A methionine lies among the strand residues of the target site, with an aspartate and a histidine to either side along its strand. The target is an HMA domain-containing protein from Gammaproteobacteria, possibly just one domain of it, and the binder is a nanobody.

Target sequence: MPNTCTDVMIHIVEELDDASINAIERELSSVDGVVSACVNEKARHLILVDYDPANIHASDLLHKVEHRGLHAQLVGL

Starting nanobody: DVQLVESGGGLVQPGGSLRLSCAASESISSYPLMAWYRQGPGEQRELVAVILLNGKQFYADSVKGRFTISRDNAKNMVYLLMSNLRPEDTAVYYCNRTDEPPWGQGTQVTVSS

The predicted pose of the binder on its target:
């Protein structure tokens, strides 16, 4: 099976509590085309998203985070 | 608490290159990632580049293809090689574990003809 997935990071300006981090992880992980969305507890301002760029654009992921009222930017490969 | 000391900044002409260094007071091999941020005049601090412990690198679109982040875990150093510099790259550059206090004093980069 060919693996065409890629990674992007989403940097979130705001300091978030565990509940908010978990909610964002769950929301992004449920998006069609996303393989995983994880926040490292030692880097709580960064979400690493592994996704299929043929299926979804990184900007769509960014917009979902921004829709929660958060300030964020994409950081990519 | 880790202390991070940035250096290597300076005045450079557009199209020029600089290499920034970040010296850490303790082992950086225990952190999942290291990053460079920058803050321009009157602007908020923005993330520029990230390097994971496994060496994977991420960049803001504005610097992709021009900047390279690297790390030397044995020396507790993080670097930012900047090439093809533009006036909009003018900023104070900071290294950090991930947007976490404390911040160093940073190193000033000024790109001007």

All structures and outcomes here are computed predictions, and none is a measurement. Numbering runs sequentially along each chain, without an antibody scheme. Each mutant alters the best design so far, initially the starting nanobody.

## Mutant 1

What do p.Leu33Phe, p.Gln57Pro and p.Phe58Tyr do? Binder Leu33 touches target Ala43 and Leu46, Gln57 grazes target Gly76 and Leu77, and Phe58 covers a target patch including Asp7, Met9, Leu48 and Val75.

Result: The ranking hardly moves, and nothing is kept. Phe33 adds target Met9 and Asn40, and Tyr58 hydrogen-bonds to target Asp7, but contacts lost elsewhere may offset these.

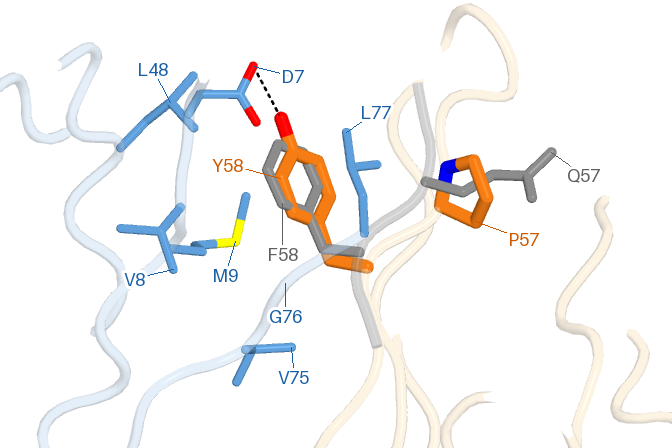
Binder p.Phe58Tyr and p.Gln57Pro, old side chains gray and new orange, with target residues including Asp7 and Met9 in blue. Each close-up shows one of several predicted models, with close polar atoms joined by dashes; only those that persist from model to model count as bonds in the text.

## Mutant 2

How do p.Leu52Glu, p.Thr98Ile and p.Asp99Glu fare? The old residues meet target Met9, Ala43 and His11 respectively, the last through a hydrogen bond.

Result: The mutant ranks about level and is set aside. Glu99 preserves that bond and Ile98 reaches target Leu46, perhaps balancing reduced packing on target Met9.

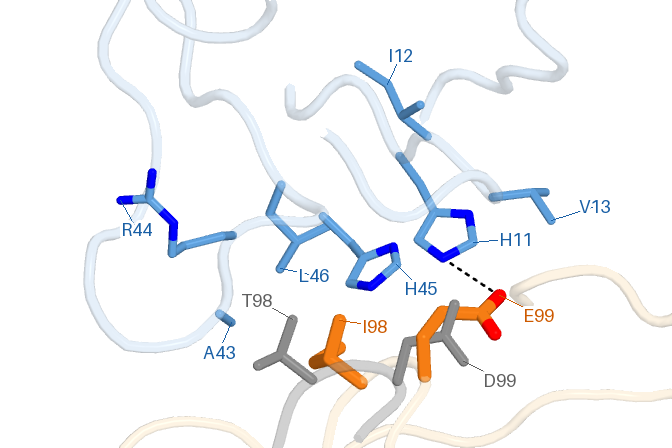
Mutations p.Thr98Ile and p.Asp99Glu near target His11, Ala43 and Leu46.

## Mutant 3

What follows from p.Leu33Asp, p.Phe58Leu and p.Asp99Ala? Binder Leu33 rests against target Leu46, Phe58 covers target Met9, and Asp99 bonds to target His11.

Result: Computed binding goes down sharply, with no reliable pose. A charge beside nonpolar residues, a missing ring or a lost hydrogen bond could each be responsible.

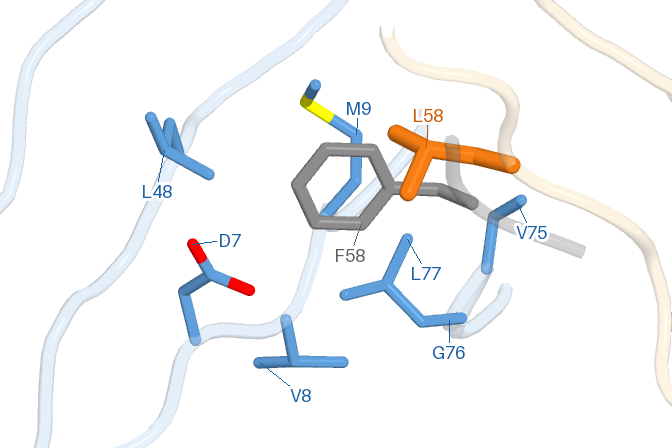
Mutation p.Phe58Leu beside target Met9, Leu48 and Val75.

## Mutant 4

What about p.Leu33Trp, p.Lys56Asn and p.Thr98Ser? Binder Leu33 and Thr98 touch target Ala43, while Lys56 forms a salt bridge with target Asp7.

Result: This ranks far worse and cannot be placed confidently. Tryptophan may be too bulky at binder position 33, though its effect is not isolated.

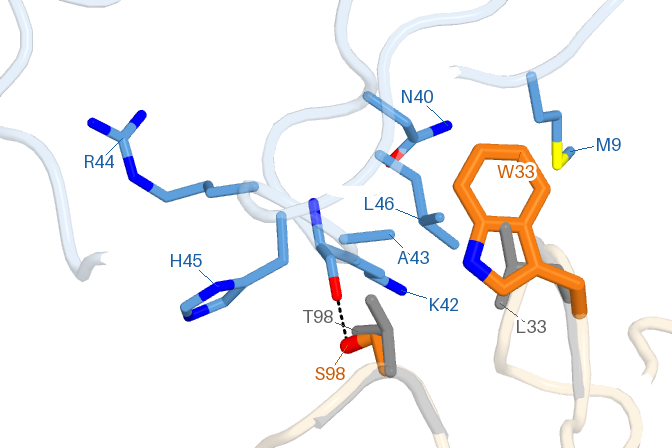
Mutations p.Leu33Trp and p.Thr98Ser near target Ala43 and Leu46.

## Mutant 5

What does p.Phe58Ser do alone? This CDR2 ring spans target Met9, Leu48 and Val75 through Leu77.

Result: The predicted loss is large, and the pose uncertain. Small, polar serine probably cannot cover this mostly hydrophobic surface.

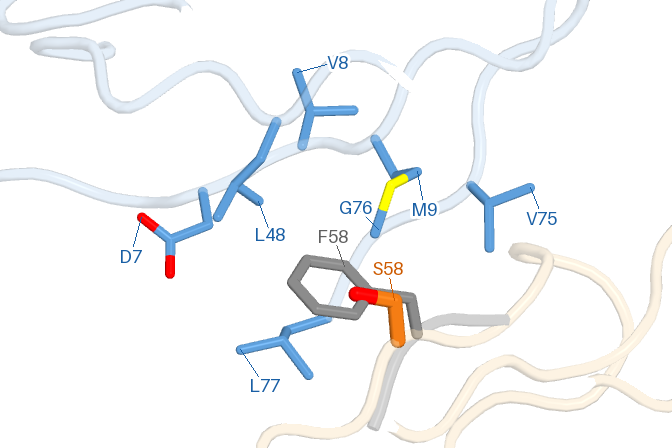
Mutation p.Phe58Ser with target Met9, Leu48 and Leu77.

## Mutant 6

How do p.Phe58Met, p.Thr98Val and p.Glu100Arg compare? Binder Phe58 covers the hydrophobic patch, Thr98 touches target Ala43, and Glu100 sits near the similarly charged target Glu15.

Result: The mutant scores far below the start, without a dependable pose. Any relief of charge repulsion may be outweighed by losing the flat ring.

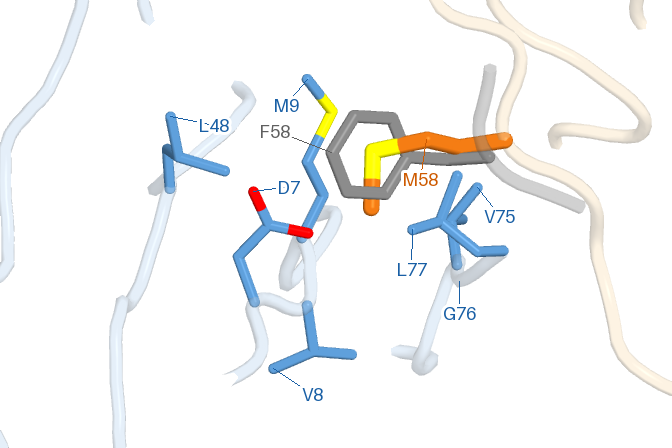
Mutation p.Phe58Met among target Met9, Leu48 and Val75.

## Mutant 7

What happens with p.Tyr59Gly? Binder Tyr59 makes a backbone-to-backbone hydrogen bond with target Gly76.

Result: It ranks worse. The bond survives, but contacts shift elsewhere, with binder Tyr37 leaving target His11 and binder Leu52 leaving target Met9. Glycine's flexibility may loosen this stretch of CDR2.

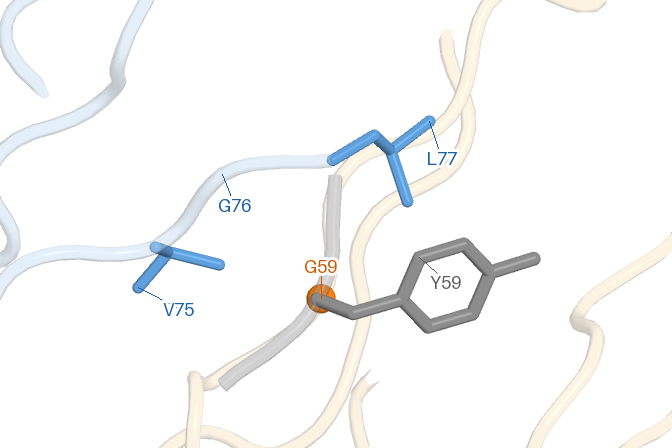
Mutation p.Tyr59Gly alongside target Val75, Gly76 and Leu77.

## Mutant 8

Where do p.Phe58Ile, p.Tyr59Lys and p.Glu100Phe lead? The original residues respectively cover target Met9, bond to target Gly76 and lie near target Glu15.

Result: Computed binding drops steeply, and no trustworthy pose emerges. Branched isoleucine may be a poor substitute for a ring, although the other mutations could contribute.

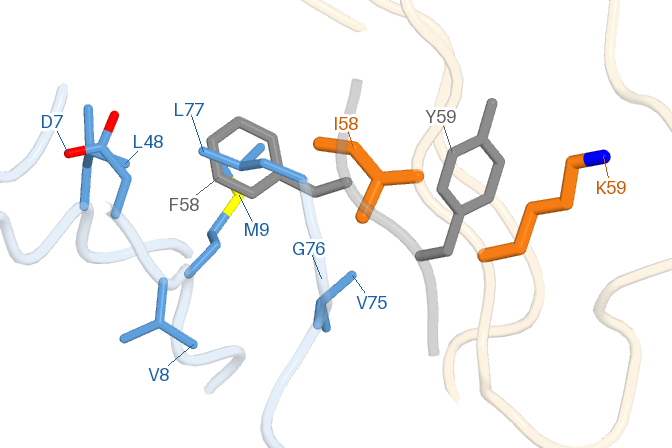
Mutations p.Phe58Ile and p.Tyr59Lys near target Met9 and Gly76.

## Mutant 9

What comes of p.Leu33Trp, p.Val50Met and p.Tyr59Phe? Binder Leu33 contacts target Ala43 and Leu46, Val50 touches target Met9, and Tyr59 bonds to target Gly76.

Result: A large predicted loss follows, with the placement unresolved. Bigger side chains at binder positions 33 and 50 may crowd the interface.

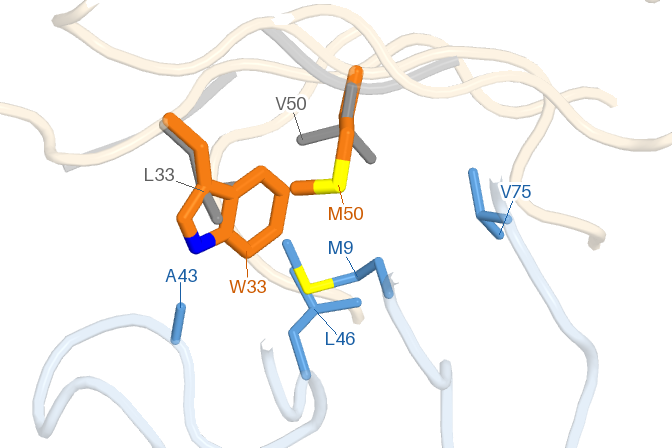
Mutations p.Leu33Trp and p.Val50Met by target Met9 and Leu46.

## Mutant 10

How does p.Pro32Tyr fare? This CDR1 proline lies against target loop residues Asn40 and Lys42.

Result: Computed binding is essentially unchanged, so proline stays. Tyr32 touches target Asn40 and Ala43 while some packing elsewhere disappears, apparently an even trade.

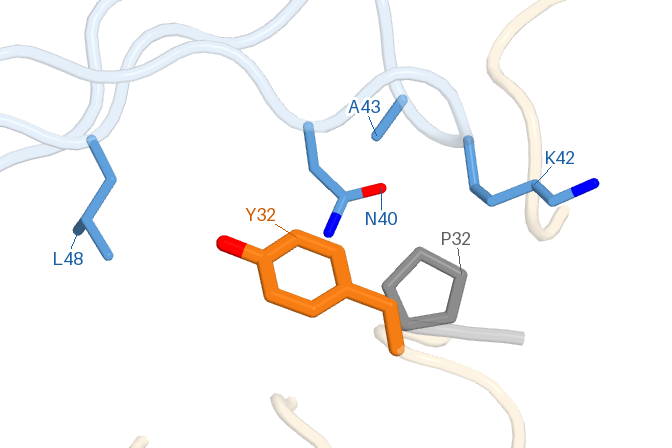
Mutation p.Pro32Tyr beside target Asn40, Lys42 and Ala43.

## Mutant 11

What is the effect of p.Lys56Tyr? Binder Lys56 pairs with target Asp7 and leans on target Leu77.

Result: The design ranks far worse and has no convincing pose. Tyrosine cannot form the salt bridge, but the trouble could instead be fitting its rigid ring here.

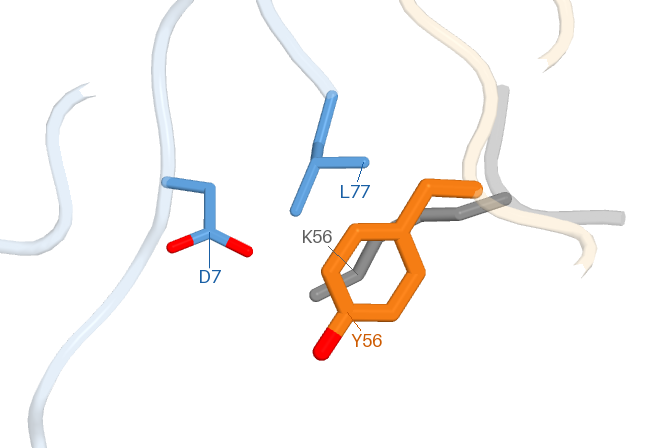
Mutation p.Lys56Tyr, laid onto the earlier pose, with target Asp7 and Leu77.

## Mutant 12

What is the effect of p.Lys56Thr? It replaces the same lysine, next to target Asp7 and Leu77.

Result: This ranks better and becomes the best design so far. Thr56 only brushes target Leu77, so its contacts do not explain the gain. The salt bridge appears dispensable, which suggests that tyrosine's problem is its shape.

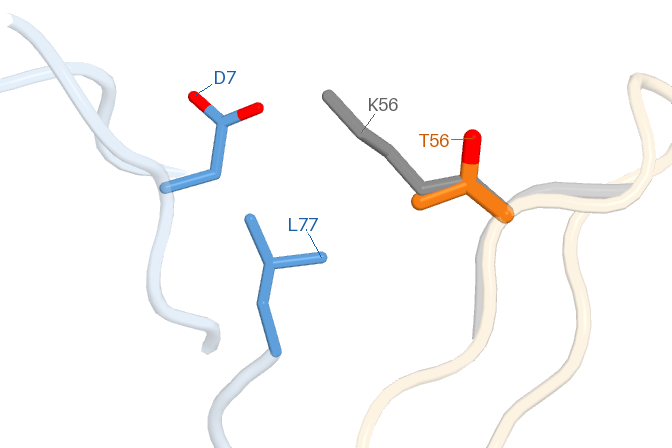
Mutation p.Lys56Thr with target Asp7 and Leu77.

## Mutant 13

What do p.Thr56Ser, p.Phe58Gln and p.Asp99Phe bring? Binder Thr56 grazes target Leu77, Phe58 covers the hydrophobic patch, and Asp99 meets target His11 and His45.

Result: The mutant scores far below the Thr56 design, its pose undetermined. A polar group on the hydrophobic patch and a nonpolar ring by the histidines may both be mismatched.

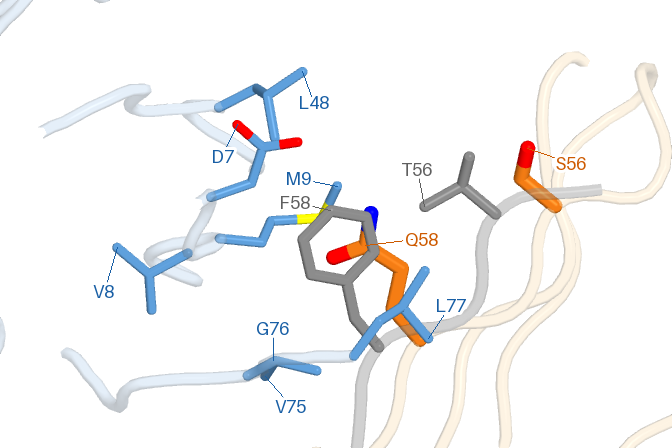
Mutations p.Phe58Gln and p.Thr56Ser near target Asp7, Met9 and Leu77.

## Mutant 14

How does p.Val50Trp compare? Binder Val50, in CDR2, sits against target Met9.

Result: Computed binding falls a long way, leaving no reliable placement. The space that holds valine is probably too tight for tryptophan.

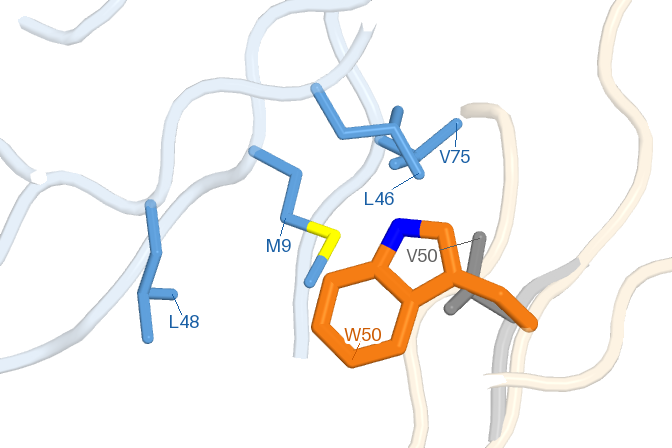
Mutation p.Val50Trp, laid onto the earlier pose, with target Met9 and Leu46.

## Mutant 15

What happens with p.Leu33Tyr, p.Thr56Asn and p.Asp99Asn? Binder Leu33 touches target Ala43 and Leu46, Thr56 skims target Leu77, and Asp99 bonds to target His11.

Result: There is a predicted gain, and all three carry forward. Tyr33 adds target Met9 and Asn40, while Asn56 makes no lasting contact. Asn99 now hydrogen-bonds to target His45 and the backbone of target Val13, plausibly because an amide can donate as well as accept. The credit cannot be divided.

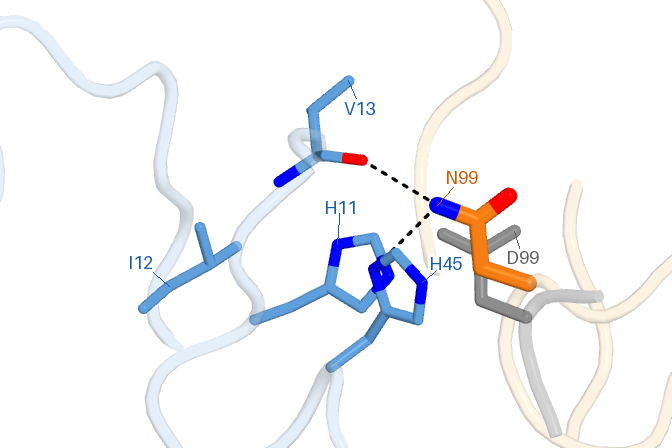
Mutation p.Asp99Asn among target His11, Val13 and His45.

## Mutant 16

Where do p.Leu52Thr, p.Asn56Lys and p.Phe58Tyr lead? Binder Leu52 and Phe58 both touch target Met9, while Asn56 has no regular partner.

Result: Computed binding goes up, making this the best design so far. Lys56 regains its salt bridge to target Asp7, and Tyr58 hydrogen-bonds to that aspartate while still covering the patch. Thr52 scarcely reaches target Met9. The paired polar contacts may help, but mutant 1 has Lys56 and Tyr58 without a gain, so context seems to matter.

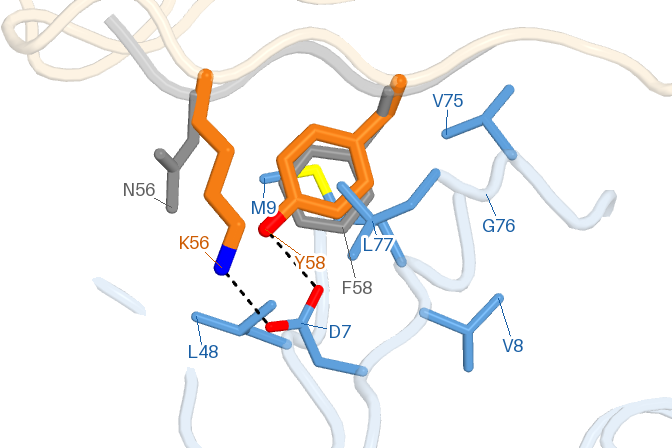
Mutations p.Phe58Tyr and p.Asn56Lys near target Asp7, Met9 and Leu77.

## Mutant 17

What about p.Pro32Gln, p.Tyr33Arg and p.Thr98Ile? Binder Pro32 meets target Asn40 and Lys42, Tyr33 covers target Met9, Ala43 and Leu46, and Thr98 touches target Leu46.

Result: The mutant ranks far worse. Gln32 and Arg33 turn to target Glu41, the arginine forming a salt bridge, and Ile98 adds target Ala43. These apparently fail to replace the tyrosine's packing on target Ala43 and Leu46 or the proline's loop contacts.

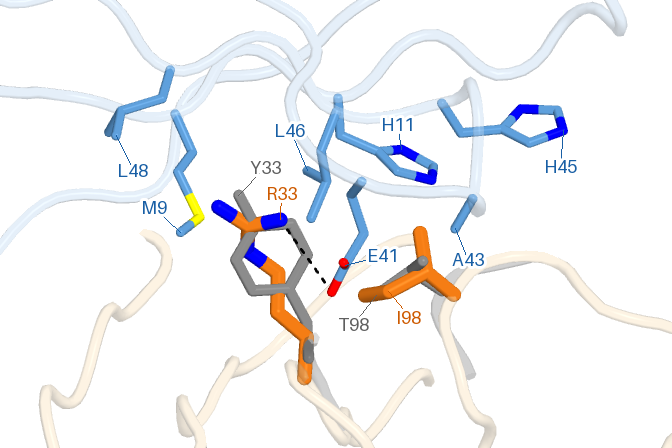
Mutations p.Tyr33Arg and p.Thr98Ile by target Glu41, Ala43 and Leu46.

## Mutant 18

How do p.Pro32Tyr, p.Tyr58Leu and p.Tyr59Arg fare? Binder Pro32 touches target Asn40 and Lys42, Tyr58 engages target Asp7 and the patch, and Tyr59 bonds to target Gly76.

Result: The predicted loss is large. Arg59 retains the backbone bond, but Tyr32 merely grazes target Asn40, and Leu58 misses target Asp7, Leu48 and Leu77. That smaller footprint is a likely contributor.

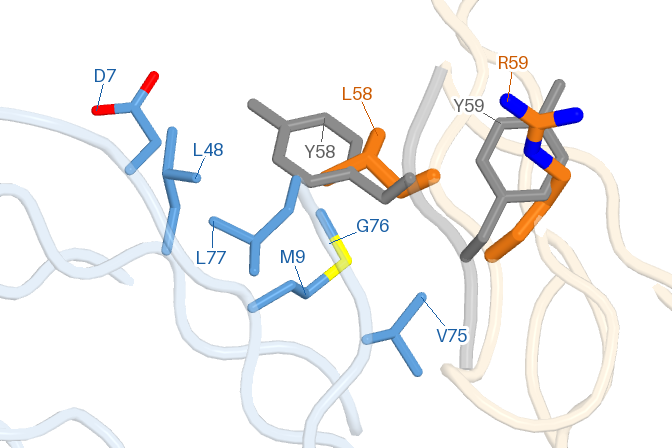
Mutations p.Tyr58Leu and p.Tyr59Arg near target Asp7, Met9 and Gly76.

## What does this target want?

The overall best is mutant 16, which ranks far better than the start and has a confidently predicted interface. Its net mutations are p.Leu33Tyr, p.Leu52Thr, p.Phe58Tyr and p.Asp99Asn.

Final nanobody: DVQLVESGGGLVQPGGSLRLSCAASESISSYPYMAWYRQGPGEQRELVAVITLNGKQYYADSVKGRFTISRDNAKNMVYLLMSNLRPEDTAVYYCNRTNEPPWGQGTQVTVSS

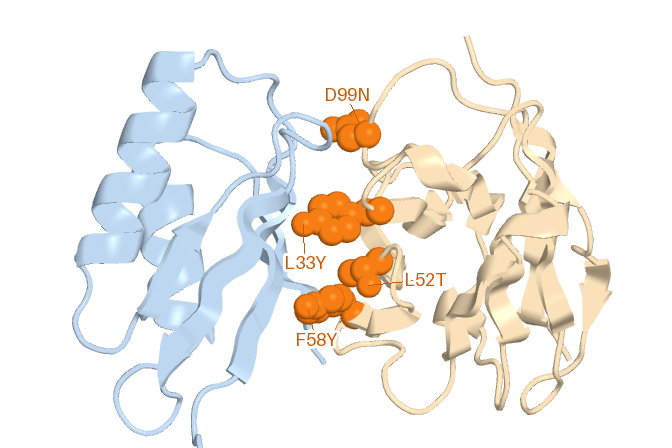
The final complex, target pale blue and binder pale orange, with side chains that differ from the start as orange spheres.

The predictions favor, above all, an aromatic ring at binder position 58 over target Met9, Leu48 and Val75, with tyrosine also bonding to target Asp7. Every mutant lacking that ring ranks far worse, although only serine is tested alone. They also favor compact Val50 against target Met9 and, in combination, Tyr33 over target Ala43 and Leu46 with a hydrogen-bonding Asn99 by the target histidines.

Binder Tyr59 supplies a backbone bond, and framework Tyr37, Leu47 and Lys64 extend the interface to target His11, Val75 and Leu77. Binder position 56 accepts lysine, threonine or asparagine in suitable company. The predictions argue against tryptophan at binder position 50, tyrosine at 56 and glycine at 59 and, less certainly, against tryptophan or a charge at 33.